The target is a Phage-Barnase-EndoU-ColicinE5/D-RelE like nuclease 2 domain-containing protein from Archaea, possibly just one domain of it.

Target sequence: MTYIFEITDKNKKKIHLTTERLKHIQRHPRMHDPIENIKDALKNPLTIRIEDDESVLYFYKEFKQMPQSERYLLVSVKYLKEEGFVVTSFFTNRITGETWKTK

Starting nanobody, numbered sequentially along the chain: QVQLQESGGGVVGPGGSLRLACAFSGRSISDYLMAWFRQTPGEERDFVAAIFGLNDVTSYGDFVEGRFTITRDNAKNTVNLQMNFLKPEDTADYYCAAEDLDIEADDEDYWGQGTQVTVSS

Co-folded model of the target and the binder:
Amino acid sequence: MTYIFEITDKNKKKIHLTTERLKHIQRHPRMHDPIENIKDALKNPLTIRIEDDESVLYFYKEFKQMPQSERYLLVSVKYLKEEGFVVTSFFTNRITGETWKTK
Amino acid sequence: QVQLQESGGGVVGPGGSLRLACAFSGRSISDYLMAWFRQTPGEERDFVAAIFGLNDVTSYGDFVEGRFTITRDNAKNTVNLQMNFLKPEDTADYYCAAEDLDIEADDEDYWGQGTQVTVSS
Repeated sequence: MTYIFEITDKNKKKIHLTTERLKHIQRHPRMHDPIENIKDALKNPLTIRIEDDESVLYFYKEFKQMPQSERYLLVSVKYLKEEGFVVTSFFTNRITGETWKTK
Repeated sequence: QVQLQESGGGVVGPGGSLRLACAFSGRSISDYLMAWFRQTPGEERDFVAAIFGLNDVTSYGDFVEGRFTITRDNAKNTVNLQMNFLKPEDTADYYCAAEDLDIEADDEDYWGQGTQVTVSS
């Protein structure tokens, strides 16, 4: 497993993006050079959302220069004990899930 | 074993509509990012649409221009692509794909065998 980056999220947990995940992410529109946008969303999210899987958080960041249909960057992160891994990232038109609150 | 089976392709005139379906078997569709891609001979696969998460977060390729809608039915374990206002340039083989969201999964996605869409002028 080769990491593209490692950063610390707002909860002081390390988040990794792997080479394998980056390849999948780059298949989405406007995700050719996504690394700085992903880092920005992880550090300065508009909102963090959660679904039924409590180990996965959804970081959303608004990019107002993007068309309405793709206004939000989603970065989904799965946490395993002390660290998180980016699962996927793409631009989308809506924010879903429940607002996540620090436990 | 994970298996994907596309259906719903065919021949239609410009401006027409088709609805593609992808039956997913072996595991629950909710554990995957589900996507549609398309391919013409000699070209790389083009991203069409994806659907992710329990609340159906979606993404679309630029060429879709609001004409296609991806949906899924977790109870039926299917993903659908509603295609409206079809153009000749939408002619392609359309593939359903499932990306395993497990961090420890291998690099390979699961793919269906494809369904041909032909938009004749």

Every structure and effect here comes from computational prediction, with no experimental confirmation.

The first mutant changes the starting nanobody, our initial template, by F to I at position 52, V to T at 57, E to Y at 99 and I to V at 103. F52 and V57 in CDR2 pack around the target's L74 and F90, while in CDR3, E99 pairs with target R21 and I103 rests on K78, L80 and F85. The set likely disfavors complex formation strongly. No reliable pose emerges, and no single mutation can be blamed.

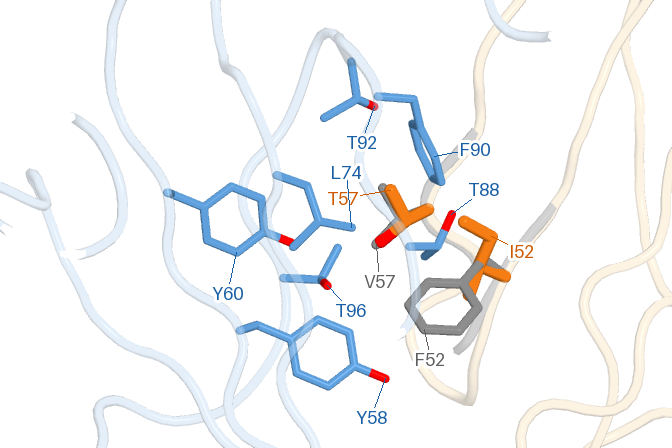
V to T at 57 and F to I at 52, laid onto the template's pose near target Y58, L74 and F90, with old side chains gray, new ones orange and target residues blue. Dashes in these pictures mark polar contacts in a single prediction; the discussion ignores those that don't recur across predictions.

Next comes E to F at position 99 alone, replacing an acid that touches the target's H24 and forms a salt bridge with R21. If this is engineered in, the target is expected to find the nanobody a far looser partner. There is no trustworthy pose, perhaps because this basic patch loses an acidic partner and nothing replaces it.

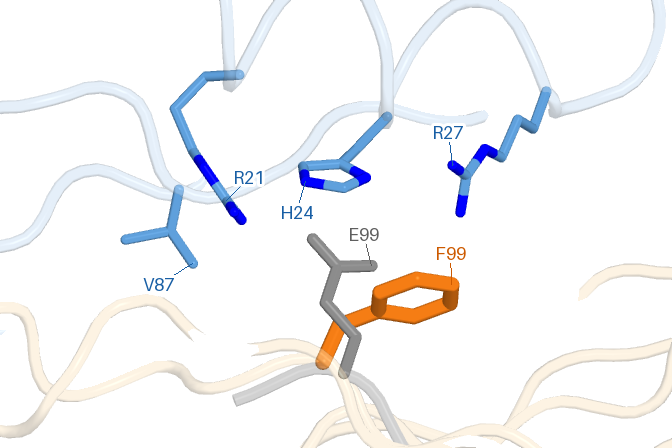
E to F at 99, with target R21, H24 and R27.

L to R at position 54 comes with I to V at 103. L54 lies against the target's E51 and D52, and I103 against K78, L80 and F85. This variant is thought to be better able to bind, and becomes the template. R54 adds a salt bridge to target D52, and V103 settles on F85 and V87, although the binder's N55 loses its hydrogen bonds. Matching the acidic loop's charge plausibly helps, but the valine may contribute too.

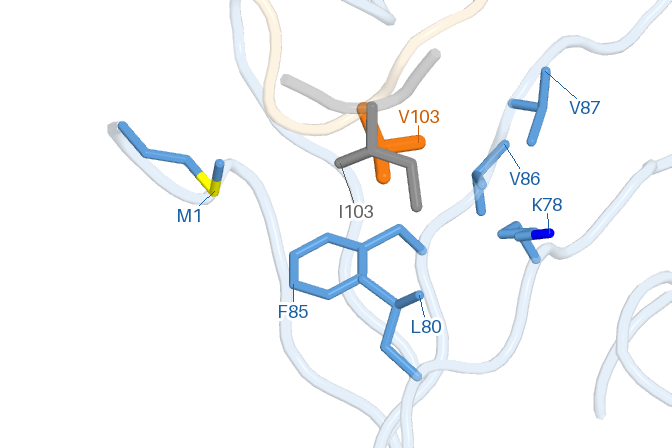
I to V at 103, with target K78, L80, F85 and V87.

N to G at position 55 removes a CDR2 side chain that now just rests on the target's T96. The modelled interaction is greatly strengthened, making this the new template. The G55 backbone hydrogen bonds to target E51 and R94, and the binder's S59 gains a hydrogen bond to H28. Glycine allows backbone angles that other residues resist, which probably helps the loop fit.

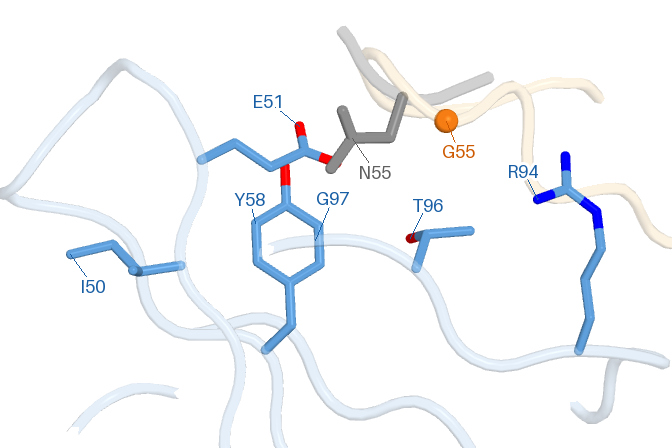
N to G at 55, with target E51, R94 and T96.

Consider F to W at position 52 with L to I at 101. F52 sits among the target's Y58, L74, S76, T88 and F90, and L101 touches V87. Predicted binding holds, and the template stays. W52 trades target L74 for V87 and hydrogen bonds to S76, while I101 still touches V87, so the site seems to accept a larger ring without obvious benefit.

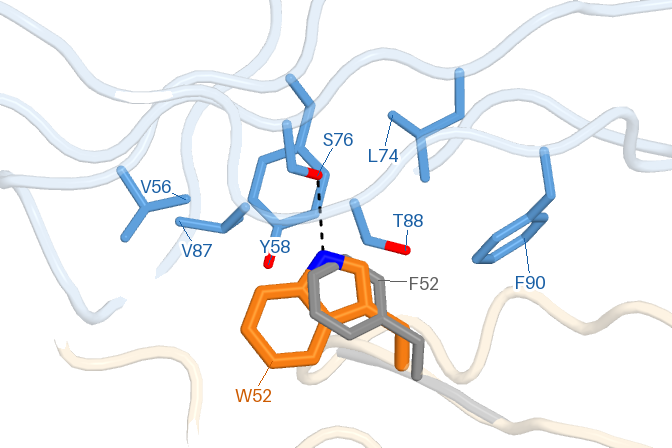
F to W at 52, with target Y58, S76, V87 and F90.

Another mutant combines F to Y at position 52, G to M at 53, S to P at 59 and D to F at 109. Beside the nestled F52, G53 grazes the target's E51 and Y58, S59 meets H28 and F90, and D109 binds H24 and R27. Together they likely disfavor complex formation heavily. No credible pose results; crowding in CDR2 and a lost salt bridge are both possible causes.

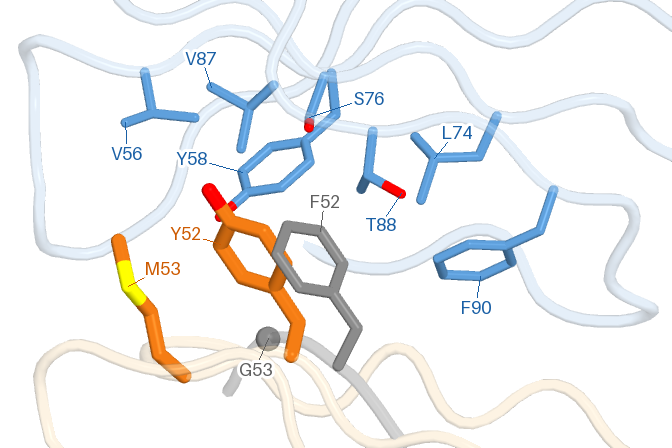
F to Y at 52 and G to M at 53, with target Y58, L74 and F90.

Now take F to I at position 52, R to E at 54, V to A at 57 and E to S at 104. F52 and V57 share the target's F90, R54 pairs with D52, and E104 has no steady contact. The target is predicted to find this a much looser partner. Without a dependable pose, we can only suspect thinner hydrophobic packing and repulsion from the acidic loop.

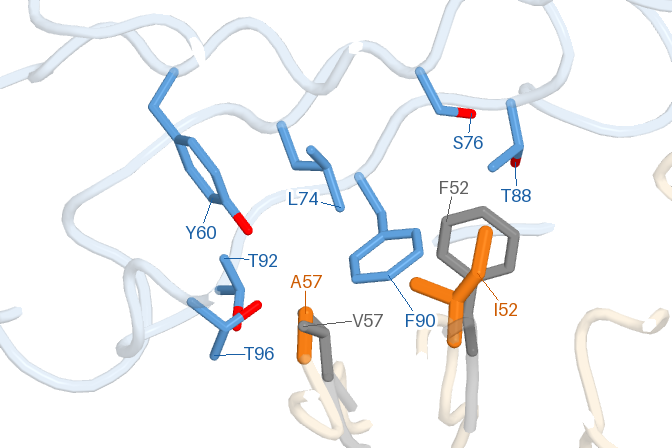
F to I at 52 and V to A at 57, with target L74, F90 and T92.

F to L at position 52 is joined by D to Y at 56, E to R at 104 and D to G at 107. F52 covers the target's strands, D56 makes a backbone hydrogen bond to R94, D107 brushes R21, and E104 is largely free. The variant is thought to be far less able to bind. L52 keeps only target Y58, and both Y56 and R54 lose the hydrogen bonds made from their positions. R104 reaches target L80, apparently too little to offset a loosened CDR2.

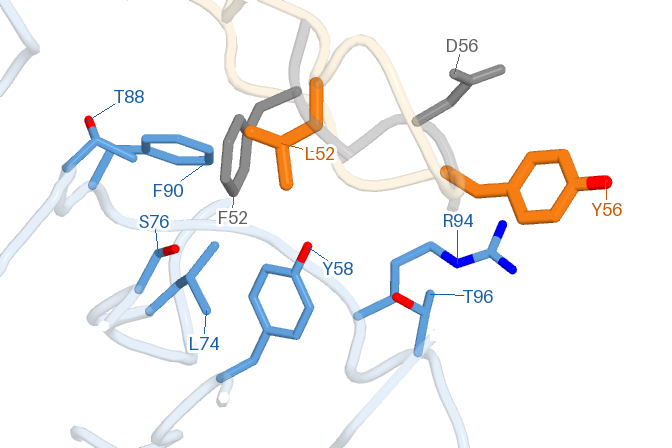
F to L at 52 and D to Y at 56, with target Y58, F90 and R94.

A related mutant has F to L at position 52, V to P at 103, E to R at 104 and D to R at 109. Besides the well-packed F52 and the free E104, this replaces V103 on the target's K78, L80 and F85, and D109 opposite R27. The computed interaction is severely weakened. L52 retains only target F90, R109 faces the like charge of R27, and the backbone bonds from binder positions 54 and 55 vanish. Leucine again looks like a poor stand-in for the ring.

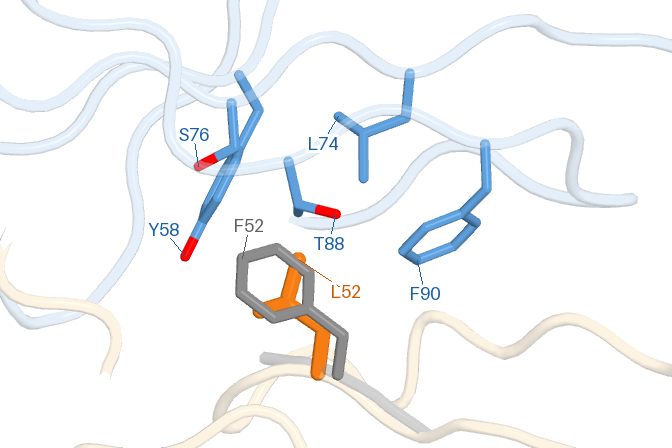
F to L at 52, with target Y58, L74, T88 and F90.

R to L at position 54 restores the original residue where arginine pairs with the target's D52. Predicted binding worsens. L54 keeps the backbone bond to target E51 and packs on E51 and D52, so the missing salt bridge is the likely cost in this template.

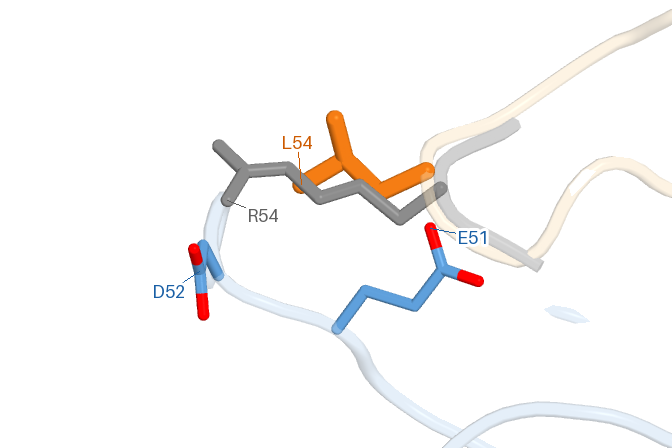
R to L at 54, with target E51 and D52.

L to E at position 33 puts an acid in CDR1, where leucine touches the target's T88. This likely disfavors complex formation by a wide margin. E33 hydrogen bonds to target H28 and T88, but the binder's S59 lets go of H28, and E99 loses the salt bridge it makes with R27 in the template. Two nearby acids may be getting in each other's way.

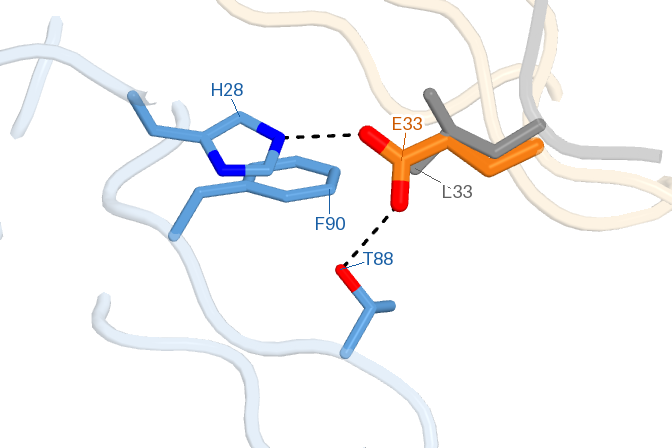
L to E at 33, with target H28, T88 and F90.

Within CDR2, one mutant carries F to H at position 52, R to H at 54, D to S at 56 and S to G at 59. The old residues' target partners include Y58, D52, R94 and H28, respectively. The target is expected to find this a far looser partner. No convincing pose appears, possibly because packing and charge pairing weaken together.

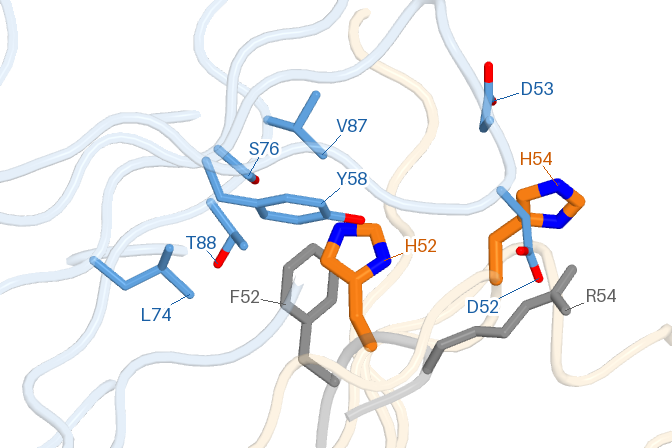
F to H at 52 and R to H at 54, with target D52, Y58 and L74.

E to F at position 99 returns on the current template, where E99 touches the target's H24 and pairs with R27. The variant is thought to be much less able to bind. Again there is no reliable pose, consistent with this patch needing an acid nearby.

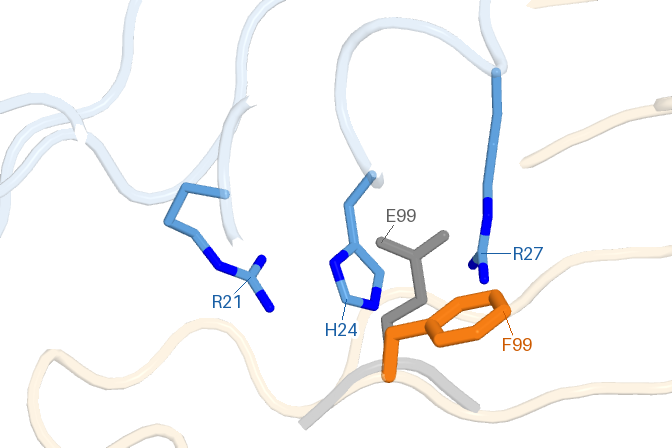
E to F at 99, laid onto the template's pose, with target R21, H24 and R27.

S to R at position 30 accompanies R to S at 54, D to G at 56 and E to Y at 99. S30 has no steady contact, while the others engage the target's D52, R94 and R27, respectively. The modelled interaction is greatly weakened. The pose is uncertain, and removing both salt-bridging side chains may be responsible.

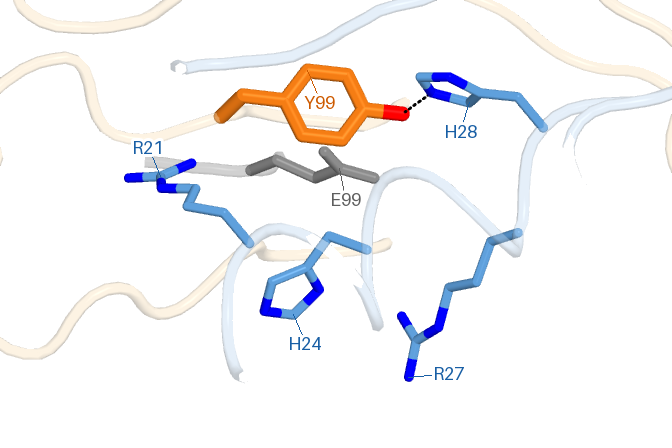
E to Y at 99, with target R21, H24, R27 and H28.

E to F at position 104 alters a CDR3 residue with no lasting hold on the target. Predicted binding worsens sharply. F104 packs on target L80 and F85, while the binder's S59 loses H28 and V103 loses K78. These shifts do not clearly explain so large a drop.

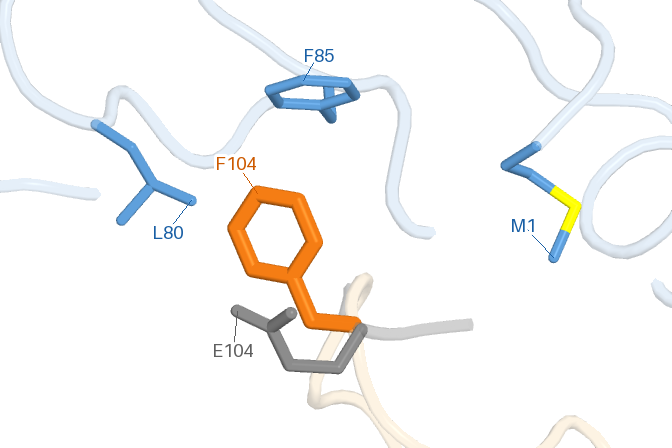
E to F at 104, with target M1, L80 and F85.

A to R at position 50 comes with R to Y at 54, D to T at 56 and D to Y at 109. A50 skims the target's H28, and the others engage D52, R94 and R27, respectively. The combination likely disfavors complex formation. The pose shifts: R50 lies on target H28 and F90, and T56 bonds to E51 and T96, but Y54 and Y109 cannot form salt bridges. Framework residues F37 and F47 also lose contacts, and the losses seem to outweigh the gains.

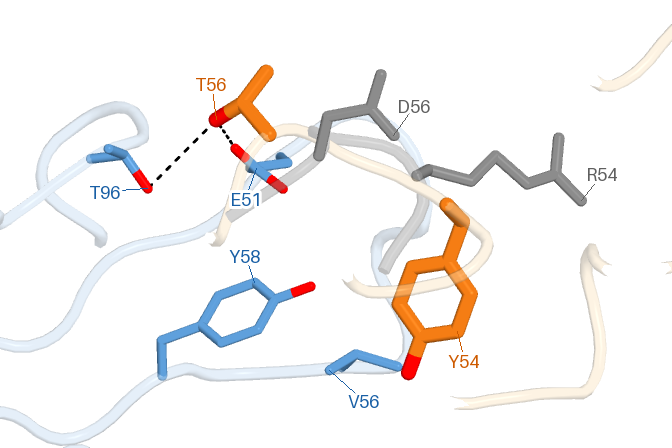
R to Y at 54 and D to T at 56, with the old binder laid onto the new pose near target E51, Y58 and T96.

S to G at position 59 removes a side chain that bonds to the target's H28 and packs on F90. The target is predicted to find this a much looser partner. G59 only grazes target F90 and F91, so lost packing or a floppier backbone may be the cause.

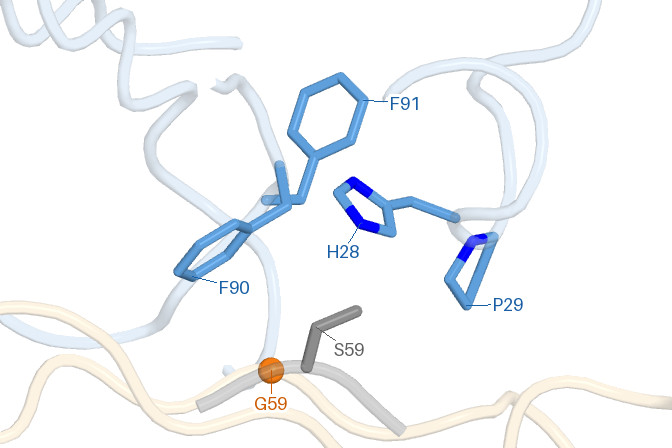
S to G at 59, with target H28, F90 and F91.

Now combine L to E at position 33, R to L at 54, D to G at 56 and E to F at 99. The old residues meet the target's T88, D52, R94 and R27, respectively. This variant is thought to be better able to bind, and becomes the template. E33 hydrogen bonds to target H24, H28 and T88, F99 packs on H24 and R27, and L101 gains a backbone bond to R21. L54 and G56 keep their backbone bonds.

The mutations at 33, 54 and 99 each hurt on their own. One reading is that E33 supplies the acid lost at 99, while F99 removes the clash between acids. The glycine at 56 is never tested alone, so the credit belongs to the set.

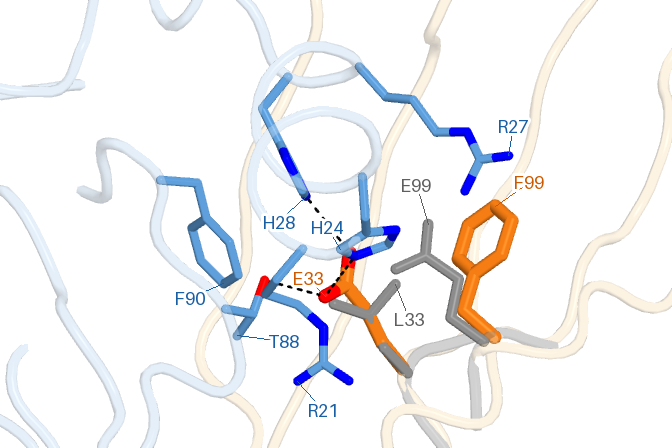
L to E at 33 and E to F at 99, with target H24, R27, H28 and T88.

That mutant is the best overall, with a confidently modelled interface and far better predicted binding than the start. It carries E33, G55, G56, F99 and V103, with position 54 back to leucine.

Final sequence: QVQLQESGGGVVGPGGSLRLACAFSGRSISDYEMAWFRQTPGEERDFVAAIFGLGGVTSYGDFVEGRFTITRDNAKNTVNLQMNFLKPEDTADYYCAAFDLDVEADDEDYWGQGTQVTVSS

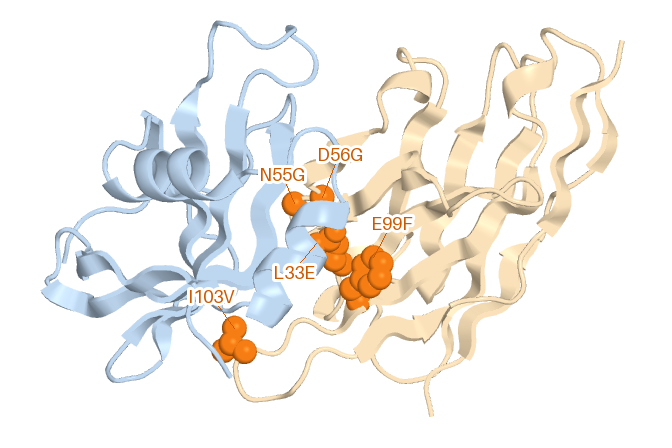
The final complex, with the target pale blue, the binder pale orange and side chains that differ from the start as orange spheres.

The predictions favor a large aromatic at binder position 52 and valine at 57, covering the target's strands around Y58, L74 and F90, with serine kept at 59. They favor glycine at 55, and accept it at 56, where the backbone meets target E51 and R94. Arginine at 54 suits target D52, though the best design does without it. In CDR3, hydrophobic residues at 101 and 103 cover target V87, L80 and F85.

Near the target's H24, R27 and H28, the predictions favor keeping D109 and placing an acid at either binder position 33 or 99, with E33 alongside F99 in the best design. They argue against acids at both positions or neither, glycine at 59 and phenylalanine at 104. Aliphatic residues at 52 and a positive charge at 109 also look best avoided, though these appear only alongside other mutations.